# Reading an Antibody Interface, One Mutation at a Time

The target is a secondary thiamine-phosphate synthase enzyme from Halobacteria; the sequence used may be one domain of it. The binder is an antibody Fv, a heavy chain (H:) paired with a light chain (L:). Everything said here about structure or binding comes from computer prediction, and nothing has been measured.

Target sequence: MSGSFTVETDHGVSVTDVTDLVTERVPDNVEDGICTVHVPHTTAGVTINEAESGLLADVETILSTLVSDDQAYRHDEIDDNATAHLRSMLLGSSVSVPITDGHLDLGTWQSILFFDGDGPRRRTVTVAIVGDS

Starting design: VH: QVQLVESGGGLIQPGGSLRLSCAVSGFKVKKRSMTWVRQAPGKGLEWVSVIRVTGQTNYADSVVGRFTISRDNSKNTLYLQMNSLRAEDTAVYYCASVDVSLGSSFAFAYWGQGTLVTVSS VL: DIQMTQSPSTLSASVGDRVTITCRASQSISSYLAWYQQKPGKAPKLLIYDASKLQSGVPSRFSGSGSGTEFTLTISSLQPDDFATYYCQQQYSSEGLTFGQGTKVDIK

Predicted complex (target, then binder):
């Protein structure tokens, strides 16, 4: 079974904690299973880590260091967003979280973090649930 | 119909303890981040504590070490255990929750009507 | 913690006036800022979330703008029901979901 939600992002690069939105999509009658969060966009991504404000700022900094705005990118010959694609590739487009005893089996400090490399956008996030009740 | 109802407020002496409850209907407390916010008489809103769906808790510096936020998923109730109470903890205490249909985090759309805690000799 | 500073602390205005309240964050919070209205003896009411999105049931004379560290709440034509205290709150970090100190809007 699957559902989705939309994230509306501001200009530029952003990281959004979507843990609550994903948790709401876990049906009450699923006890054990797998929750997959999929970002069907080539300039956005998803990962699991701590939603600590300093760490979130560091994510933007390190992605800008690894994928510099000052380099010439061949993709920019047809689009002007090569850095968004490349930064999104580094984070990945899907994460999977076990469902145990009816809840997402996230560690206490784990959050599901949505990345947008090319805002402002309306971004769809897909939540697919496979499990038994 | 979302409804949050706080209880457990009252008059207590400095150094005492009190436990506030927030009875929740309309959603499961385990599925949303829940918060406590207080307001001293004639003063502004002060965030007190949050508990996230993962069980992670955070506290304002003014209460850390003295207050404990918790929830009982089977009773669908949020708690705030307040220890070592001081006069400056006198306030109306609100519980609040997010509305996940907004597609936003930590915007508190649902509030209780508050419970008064008075700490005085 | 992210400090939220509102200005002004109080303002006096007449029905029909355009009112602007500002909120400044001590660090960038992107667009993750909420505005609340509170009347005496009542719980706060969410007006605006994510800096500019209007909560359901809130009149269209309310609008929000800003990103990064500077944000504004605007009431385009003040109505009698709008005399209240307004608070901003950062939605960015759950380490401290801090509020501004408030802005009281009084009738003049």
């Amino acid at each position: 079974m699957s559902g989705s939600f939309t994230v509306e992002t501001d200009h530029g690069v952003s990281v959004t904690d979507v843990t609550d939105l994903v948790t709401e999509r876990v049906p009450d009658n699923v006890e054990d299973g797998i929750c997959t969060v999929h970002v069907p966009h080539t300039t956005a991504g998803v990962t699991i880590n701590e939603a600590e404000s300093g760490l979130l700022a560091d994510v933007e900094t390190i992605l800008s260091t690894l994928v510099s705005d000052d380099q010439a990118y061949r993709h920019d010959e047809i689009d002007d967003n090569a850095t968004a694609h490349l930064r999104s590739m580094l984070l990945g487009s899907s994460v999977s979280v076990p469902i145990t005893d009816g809840h997402l089996d996230l560690g206490t400090w784990q959050s599901i973090l949505f990345f947008d490399g090319d805002g402002p956008r309306r971004r769809t996030v897909t939540v697919a649930i496979v499990g038994d009740s | 119909q979302v409804q949050l109802v706080e209880s457990g407020g009252g008059l207590i002496q400095p150094g005492g303890s009190l436990r506030l409850s927030c009875a929740v209907s309309g959603f499961k407390v385990k599925k949303r981040s829940m918060t406590w916010v207080r307001q001293a008489p004639g003063k502004g809103l002060e965030w007190v504590s949050v508990i996230r769906v993962t069980g992670q808790t955070n506290y304002a510096d003014s209460v850390v070490g003295r207050f404990t936020i918790s929830r009982d998923n089977s009773k669908n109730t949020l708690y705030l255990q307040m220890n070592s109470l001081r006069a400056e903890d006198t306030a109306v205490y609100y519980c609040a929750s997010v509305d996940v249909s907004l597609g936003s985090s930590f915007a508190f759309a649902y509030w209780g009507q508050g419970t008064l805690v008075t700490v005085s000799s | 913690d992210i400090q939220m500073t509102q200005s002004p602390s109080t303002l006096s205005a007449s029905v029909g006036d355009r009112v602007t309240i500002t909120c400044r964050a001590s660090q960038s919070i992107s667009s993750y800022l909420a505005w609340y209205q509170q009347k005496p003896g009542k719980a706060p009411k969410l007006l605006i979330y994510d800096a500019s999105k209007l909560q359901s049931g809130v009149p269209s004379r309310f609008s929000g703008s800003g990103s990064g560290t500077e944000f504004t709440l605007t009431i385009s034509s003040l109505q009698p029901d709008d005399f209240a205290t307004y608070y901003c709150q950062q939605q960015y970090s759950s380490e401290g979901l801090t509020f501004g100190q408030g802005t009281k809007v009084d009738i003049k």

Residues are numbered sequentially along each chain, and binder residues always carry H: or L:. The target site combines helix residues (D20, L21, T23, E24, R25, S53), strand residues (F5, T6, E8, T16, D17) and loop residues (D10, V26, D28, E52, T108). It is rich in acids, with R25 as a positive exception.

In the starting model, H:K31 forms a salt bridge with target D28, H:R52 does the same with D17, and H:S33 hydrogen-bonds to D20. H:S105 hydrogen-bonds to the backbone of D17. On the light chain, L:K53 pairs with E8, L:Y32 meets T16, and L:E95 bonds to S53 despite lying near the like-charged E52.

Each design below is compared with the reference, the best design so far.

## H:G103D

What happens when a glycine in the heavy chain's third loop, CDR-H3, becomes an aspartate?

The predicted effect is positive, and H:D103 joins the reference. The glycine only grazes target T6 and L21. The aspartate rests against F5, hydrogen-bonds to the backbone of T6 and forms a salt bridge with R25. Pairing opposite charges is the likely reason for the gain.

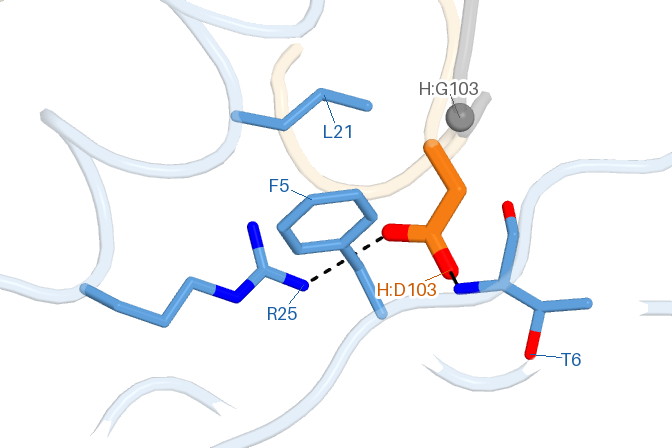
Close-up of H:G103D near target F5, T6, L21 and R25, with the old side chain gray, the new one orange and the target's residues blue. In every panel, a dashed line is a polar contact in that particular model; the description keeps to bonds found in a majority of the models.

## L:S31F

L:S31 sits in CDR-L1, beside target D10. Does a large aromatic ring do better there?

Predicted binding is weaker, so the serine stays. The phenylalanine touches more of the target, reaching E8, T9 and D10, but L:S67 loses its hydrogen bond to D10. Perhaps a bulky, nonpolar ring suits this polar, acidic patch poorly.

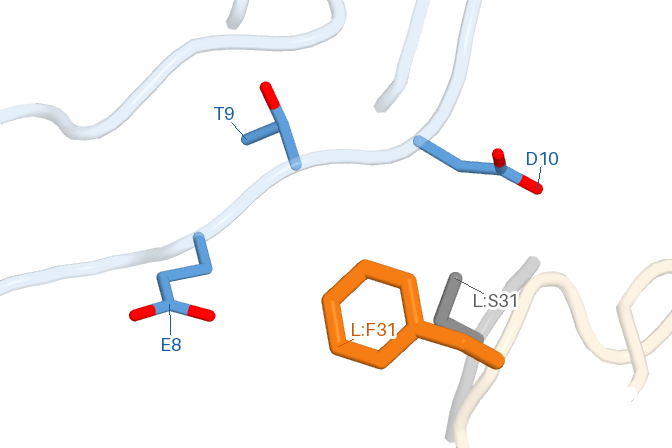
Close-up of L:S31F with target E8, T9 and D10.

## H:S105A

H:S105, in CDR-H3, hydrogen-bonds to the backbone of target D17. How much does its hydroxyl matter?

Removing it is computed to be unfavorable, and the reference is unchanged. Alanine stays near D17 but cannot make the hydrogen bond. L:Y92 gains a contact with S53, which evidently does not compensate. The lost bond is the probable cause.

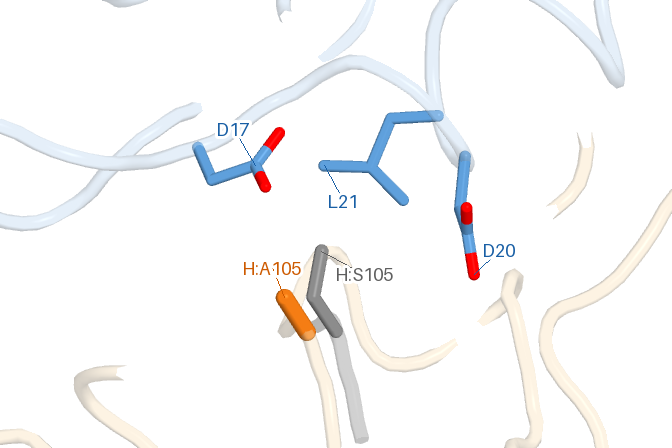
Close-up of H:S105A with target D17, D20 and L21.

## H:N58F/H:S105G

Now H:S105 becomes glycine, while H:N58 in CDR-H2 becomes phenylalanine. Can the binder accommodate both?

Predicted affinity falls sharply, and neither mutation is kept. Position 58 has no steady target contact before or after. Glycine at 105 loses the bond to D17 and only grazes D20, while H:T54 loses its packing against T108. The missing hydroxyl probably contributes, but the pair leaves each mutation's share unknown.

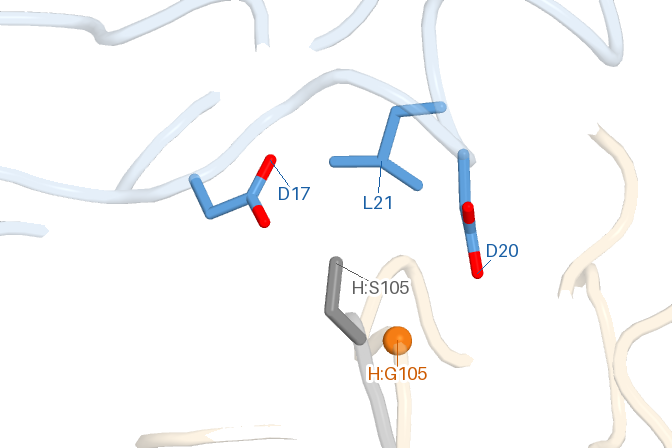
Close-up of H:S105G with target D17, D20 and L21.

## H:S33P/H:S105H

H:S33, in CDR-H1, bonds to target D20 through both its backbone and its side chain. What if it becomes proline while H:S105 becomes histidine?

Predicted binding is much weaker, and the reference stands. The model gives no reliable placement for either new residue, so contacts cannot be compared. Proline's side chain cannot form hydrogen bonds, which may be part of the problem, but the two effects remain entangled.

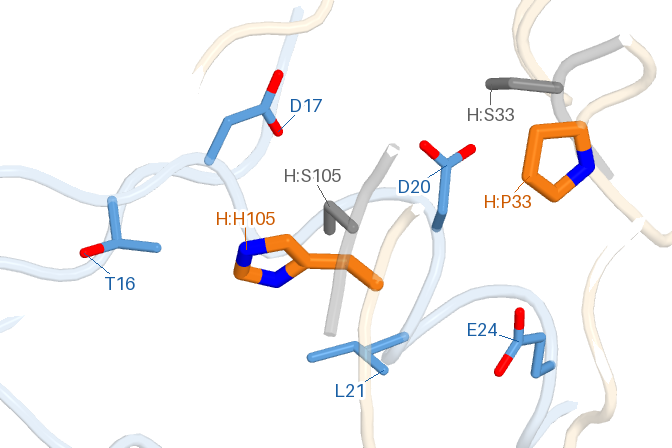
Close-up of H:S33P and H:S105H with target T16, D17, D20, L21 and E24.

## H:K30Y/H:G55D

Here a CDR-H1 lysine that skims target D101 and G102 becomes tyrosine, and a CDR-H2 glycine near T108 becomes aspartate. Does the edge of the interface matter?

The pair is computed to be favorable, and both mutations enter the reference. Yet neither new side chain shows a steady target contact in this model, so the contacts do not explain the gain. Nor can it be assigned to one mutation.

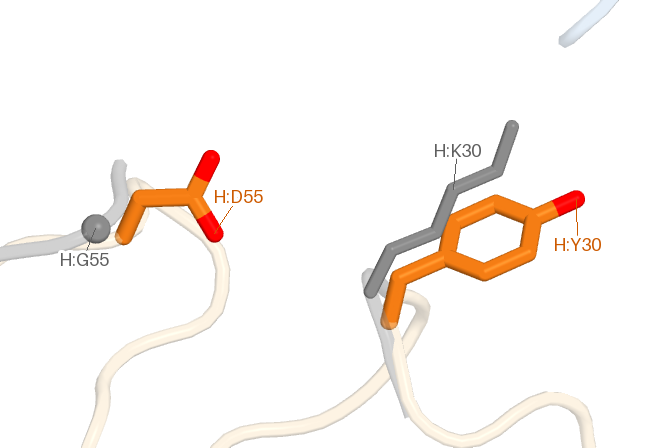
Close-up of H:K30Y and H:G55D, with the old binder laid onto the new pose and no target residue close enough to be drawn.

## H:D103R

H:D103 forms a salt bridge with target R25. What if its charge is reversed?

The predicted effect is strongly negative, and aspartate remains. Arginine sits close to R25, placing two positive charges together, and the contacts with F5 and T6 disappear. L:S67 also loses its hydrogen bond to D10. Charge repulsion is a likely reason.

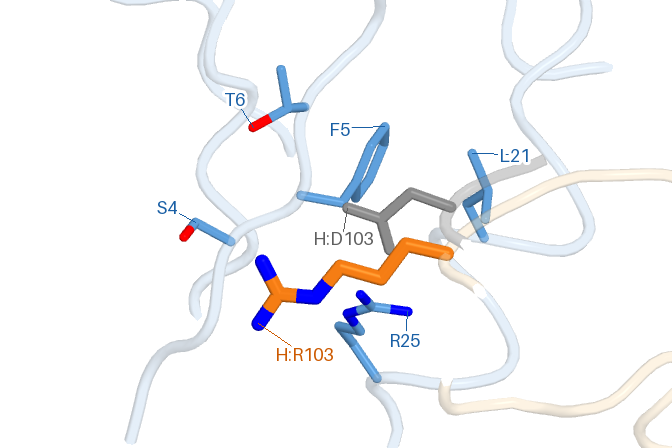
Close-up of H:D103R with target S4, F5, T6, L21 and R25.

## H:T54S/L:S30T

One methyl group leaves CDR-H2 at H:T54, and another arrives in CDR-L1 at L:S30. Are such small changes neutral?

Predicted affinity falls, so neither is carried forward. H:S54 lightly touches target T19, D20 and T23, where threonine touched T19; L:T30 adds a slight contact with D10 to the one with S14. H:Q56 gains a hydrogen bond to the backbone of T108 and H:F106 a contact with D20, but L:K53 loses packing against E8. This mixed picture does not clearly explain the result.

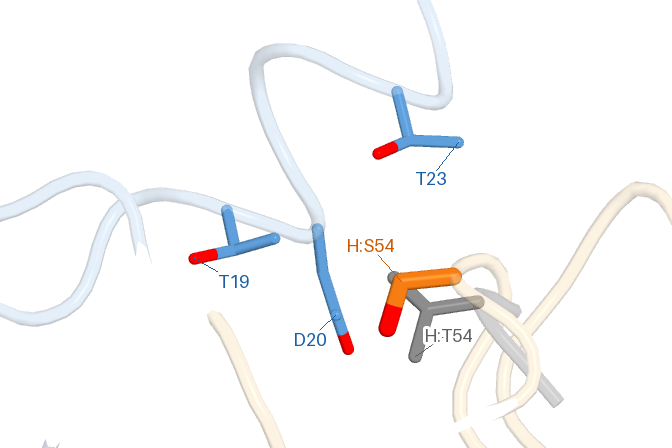
Close-up of H:T54S with target T19, D20 and T23.

## H:S104T/L:S93A

H:S104, in CDR-H3, lies near target L21, and L:S93, in CDR-L3, near A51 and S53. What do threonine and alanine do there?

Predicted binding is stronger, and both mutations join the reference. H:T104 still makes only slight contact with L21. L:A93 now packs against S53, as does its neighbor L:E95. Closer packing by the light chain may help, though the pair does not show which mutation matters.

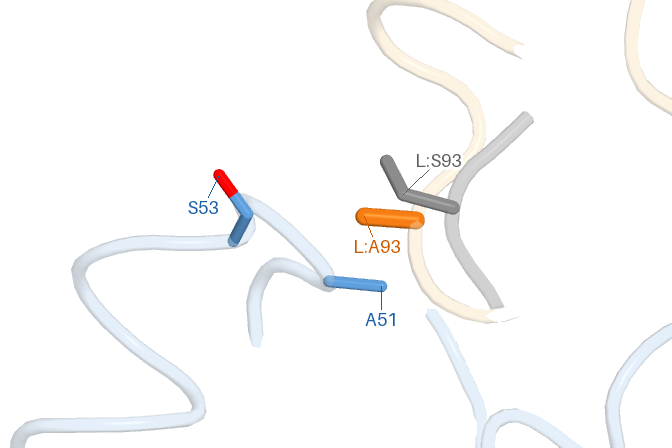
Close-up of L:S93A with target A51 and S53.

## H:D55E/H:D103G

Can H:D55 take a longer acid while H:D103 returns to glycine?

The combination is computed to be highly unfavorable, and both aspartates stay. H:E55 remains only near target T108, as before. H:G103 gives up the salt bridge with R25 and the bond to T6. New contacts from H:V100 to D20 and L21, and from L:K53 to the backbone of E8, do not make up the difference. Losing the acid at 103 is a plausible cause, though H:D55E may add to it.

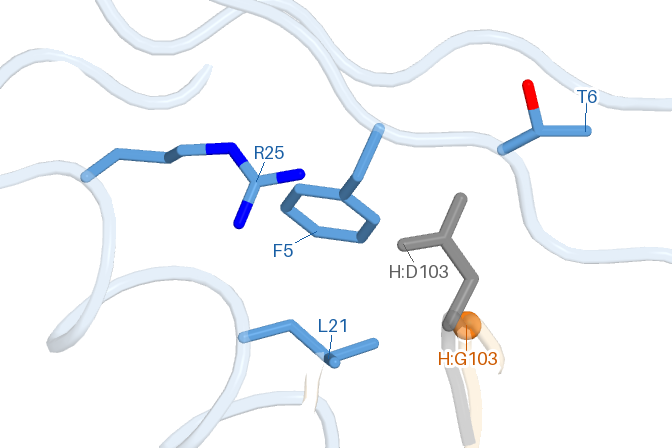
Close-up of H:D103G with target F5, T6, L21 and R25.

## H:T104E/H:F106W

Two CDR-H3 positions change: H:T104, near target L21, becomes glutamate, and H:F106, near D17 and D20, becomes tryptophan. Is there room for a charge and a larger ring?

Predicted affinity falls steeply, and the reference holds. Neither new side chain is placed with confidence, so no contacts can be read. A negative charge may sit badly in this acidic region, but the design cannot separate that from the effect of tryptophan.

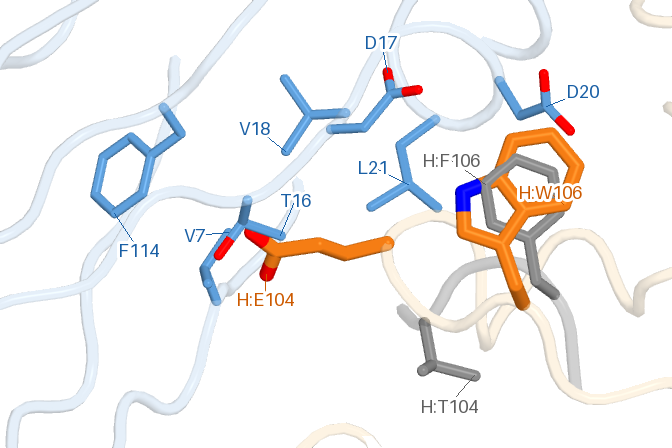
Close-up of H:T104E and H:F106W, with the variant laid onto the earlier design's pose, and target V7, T16, D17, V18, D20, L21 and F114.

## H:K31L/L:S31N

H:K31 lies against target T23 and E24, bonds to the backbone of V26 and pairs with D28. Can leucine replace it, with asparagine at L:S31 beside D10?

Predicted binding is far weaker, and neither mutation is kept. Both new residues lack a trustworthy position. Leucine carries no charge, so it cannot form the salt bridge with D28; that probably hurts, although the asparagine's share is unknown.

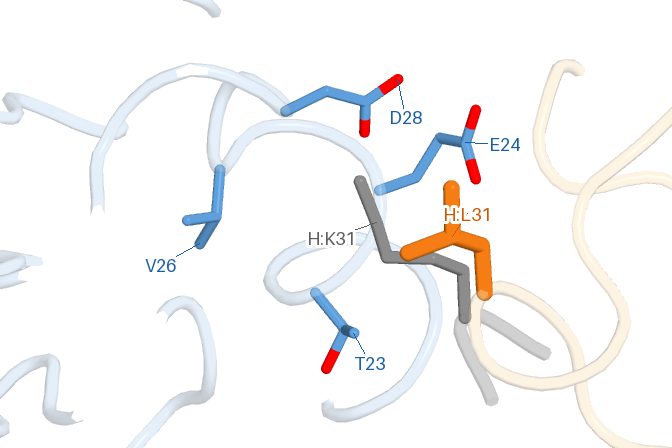
Close-up of H:K31L, with the variant laid onto the earlier design's pose, and target T23, E24, V26 and D28.

## H:S105Q/L:Y32K

Could a longer polar side chain at H:S105 do more than serine, while lysine replaces L:Y32 in CDR-L1?

The predicted effect is close to neutral, so the reference does not change. H:Q105 bonds to the backbones of target D17, T19, D20 and L21 and packs against V18, D20 and L21. L:K32 loses the tyrosine's hydrogen bond and packing at T16. Gains at one position may offset losses at the other.

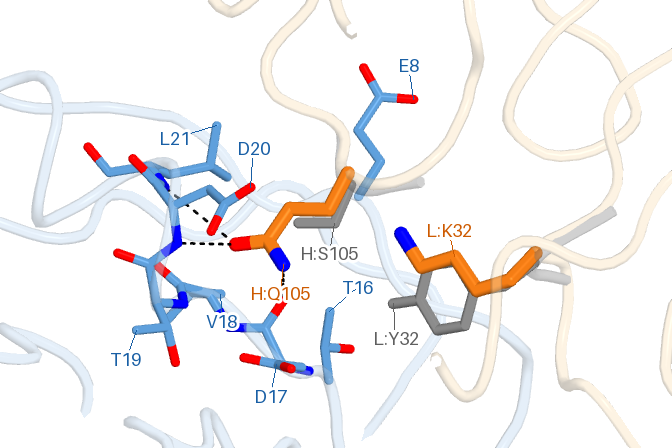
Close-up of H:S105Q and L:Y32K with target E8, T16, D17, V18, T19, D20 and L21.

## H:D103F

If H:D103 also rests against target F5, could an aromatic ring serve instead?

Predicted binding is weaker, and aspartate stays. Phenylalanine keeps the contact with F5 but loses the bond to T6 and the salt bridge with R25. H:R52 also loses its salt bridge with D17. The ring's lack of charge probably accounts for part of the drop.

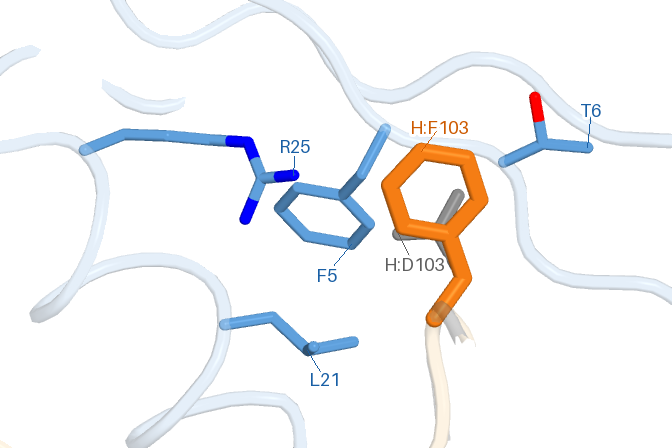
Close-up of H:D103F with target F5, T6, L21 and R25.

## H:S105Q/L:G96S

What does glutamine at H:S105 do with L:Y32 intact and L:G96, in CDR-L3, changed to serine?

Predicted affinity is essentially unchanged, and neither mutation is adopted. H:Q105 again gains bonds and packing around target D17, V18, D20 and L21, while L:S96 makes no steady contact. H:R52 gains a salt bridge with D20, but H:K31 loses its contact with T23 and its bond to V26, and H:Y30 loses H103. These shifts may cancel out.

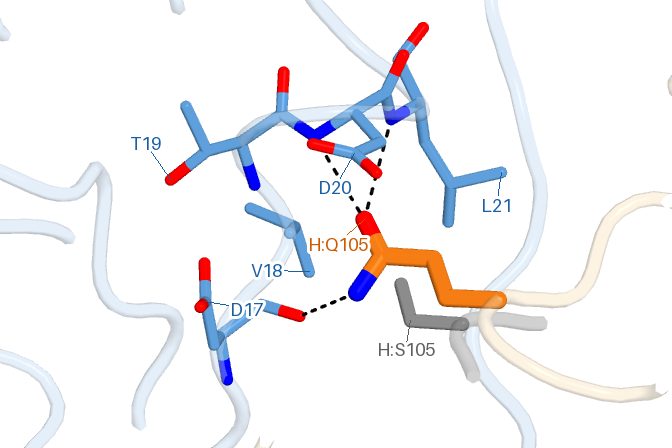
Close-up of H:S105Q with target D17, V18, T19, D20 and L21.

## The best design

The overall best carries H:G103D, H:K30Y, H:G55D, H:S104T and L:S93A. Its predicted binding is much stronger than the starting design's, and its modelled interface is confident. In this model, H:Y30 rests against target H103.

Final design: VH: QVQLVESGGGLIQPGGSLRLSCAVSGFKVYKRSMTWVRQAPGKGLEWVSVIRVTDQTNYADSVVGRFTISRDNSKNTLYLQMNSLRAEDTAVYYCASVDVSLDTSFAFAYWGQGTLVTVSS VL: DIQMTQSPSTLSASVGDRVTITCRASQSISSYLAWYQQKPGKAPKLLIYDASKLQSGVPSRFSGSGSGTEFTLTISSLQPDDFATYYCQQQYASEGLTFGQGTKVDIK

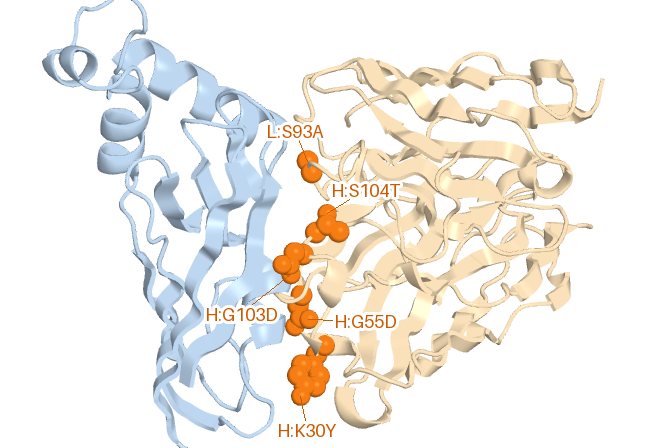
The whole final complex, with the target pale blue, the binder pale orange and the side chains that differ from the start shown as orange spheres.

## What this target wants from a binder

The predictions favor matching charge to charge. Position H:103 gives the clearest lesson: it wants an acid facing target R25. Arginine and phenylalanine each do worse alone, and glycine does worse in a pair.

Elsewhere the site is acidic and favors positive partners: H:K31 for D28, H:R52 for D17 and L:K53 for E8. Of these, only H:K31 is mutated, and only alongside another change, so its importance is likely rather than isolated.

H:105 needs a polar side chain that can bond to the backbone of D17. Serine does this, and glutamine appears tolerated in two pairs without a net gain. Alanine alone is unfavorable; glycine and histidine appear in poor pairs. H:S33, which bonds to D20, is best left alone, with proline a suspect.

On the light chain, L:31 favors a small serine over phenylalanine beside D10. Alanine at L:93 fits well against S53, but its benefit is not separated from that of H:S104T. The gain from H:K30Y/H:G55D is likewise shared and unexplained.

The main things to avoid are a positive charge at H:103 and the loss of the polar group at H:105. Glutamate at H:104 and tryptophan at H:106 also call for caution, since they fail together. More contact is not enough by itself: L:S31F touches more of the target and is still predicted to bind less well.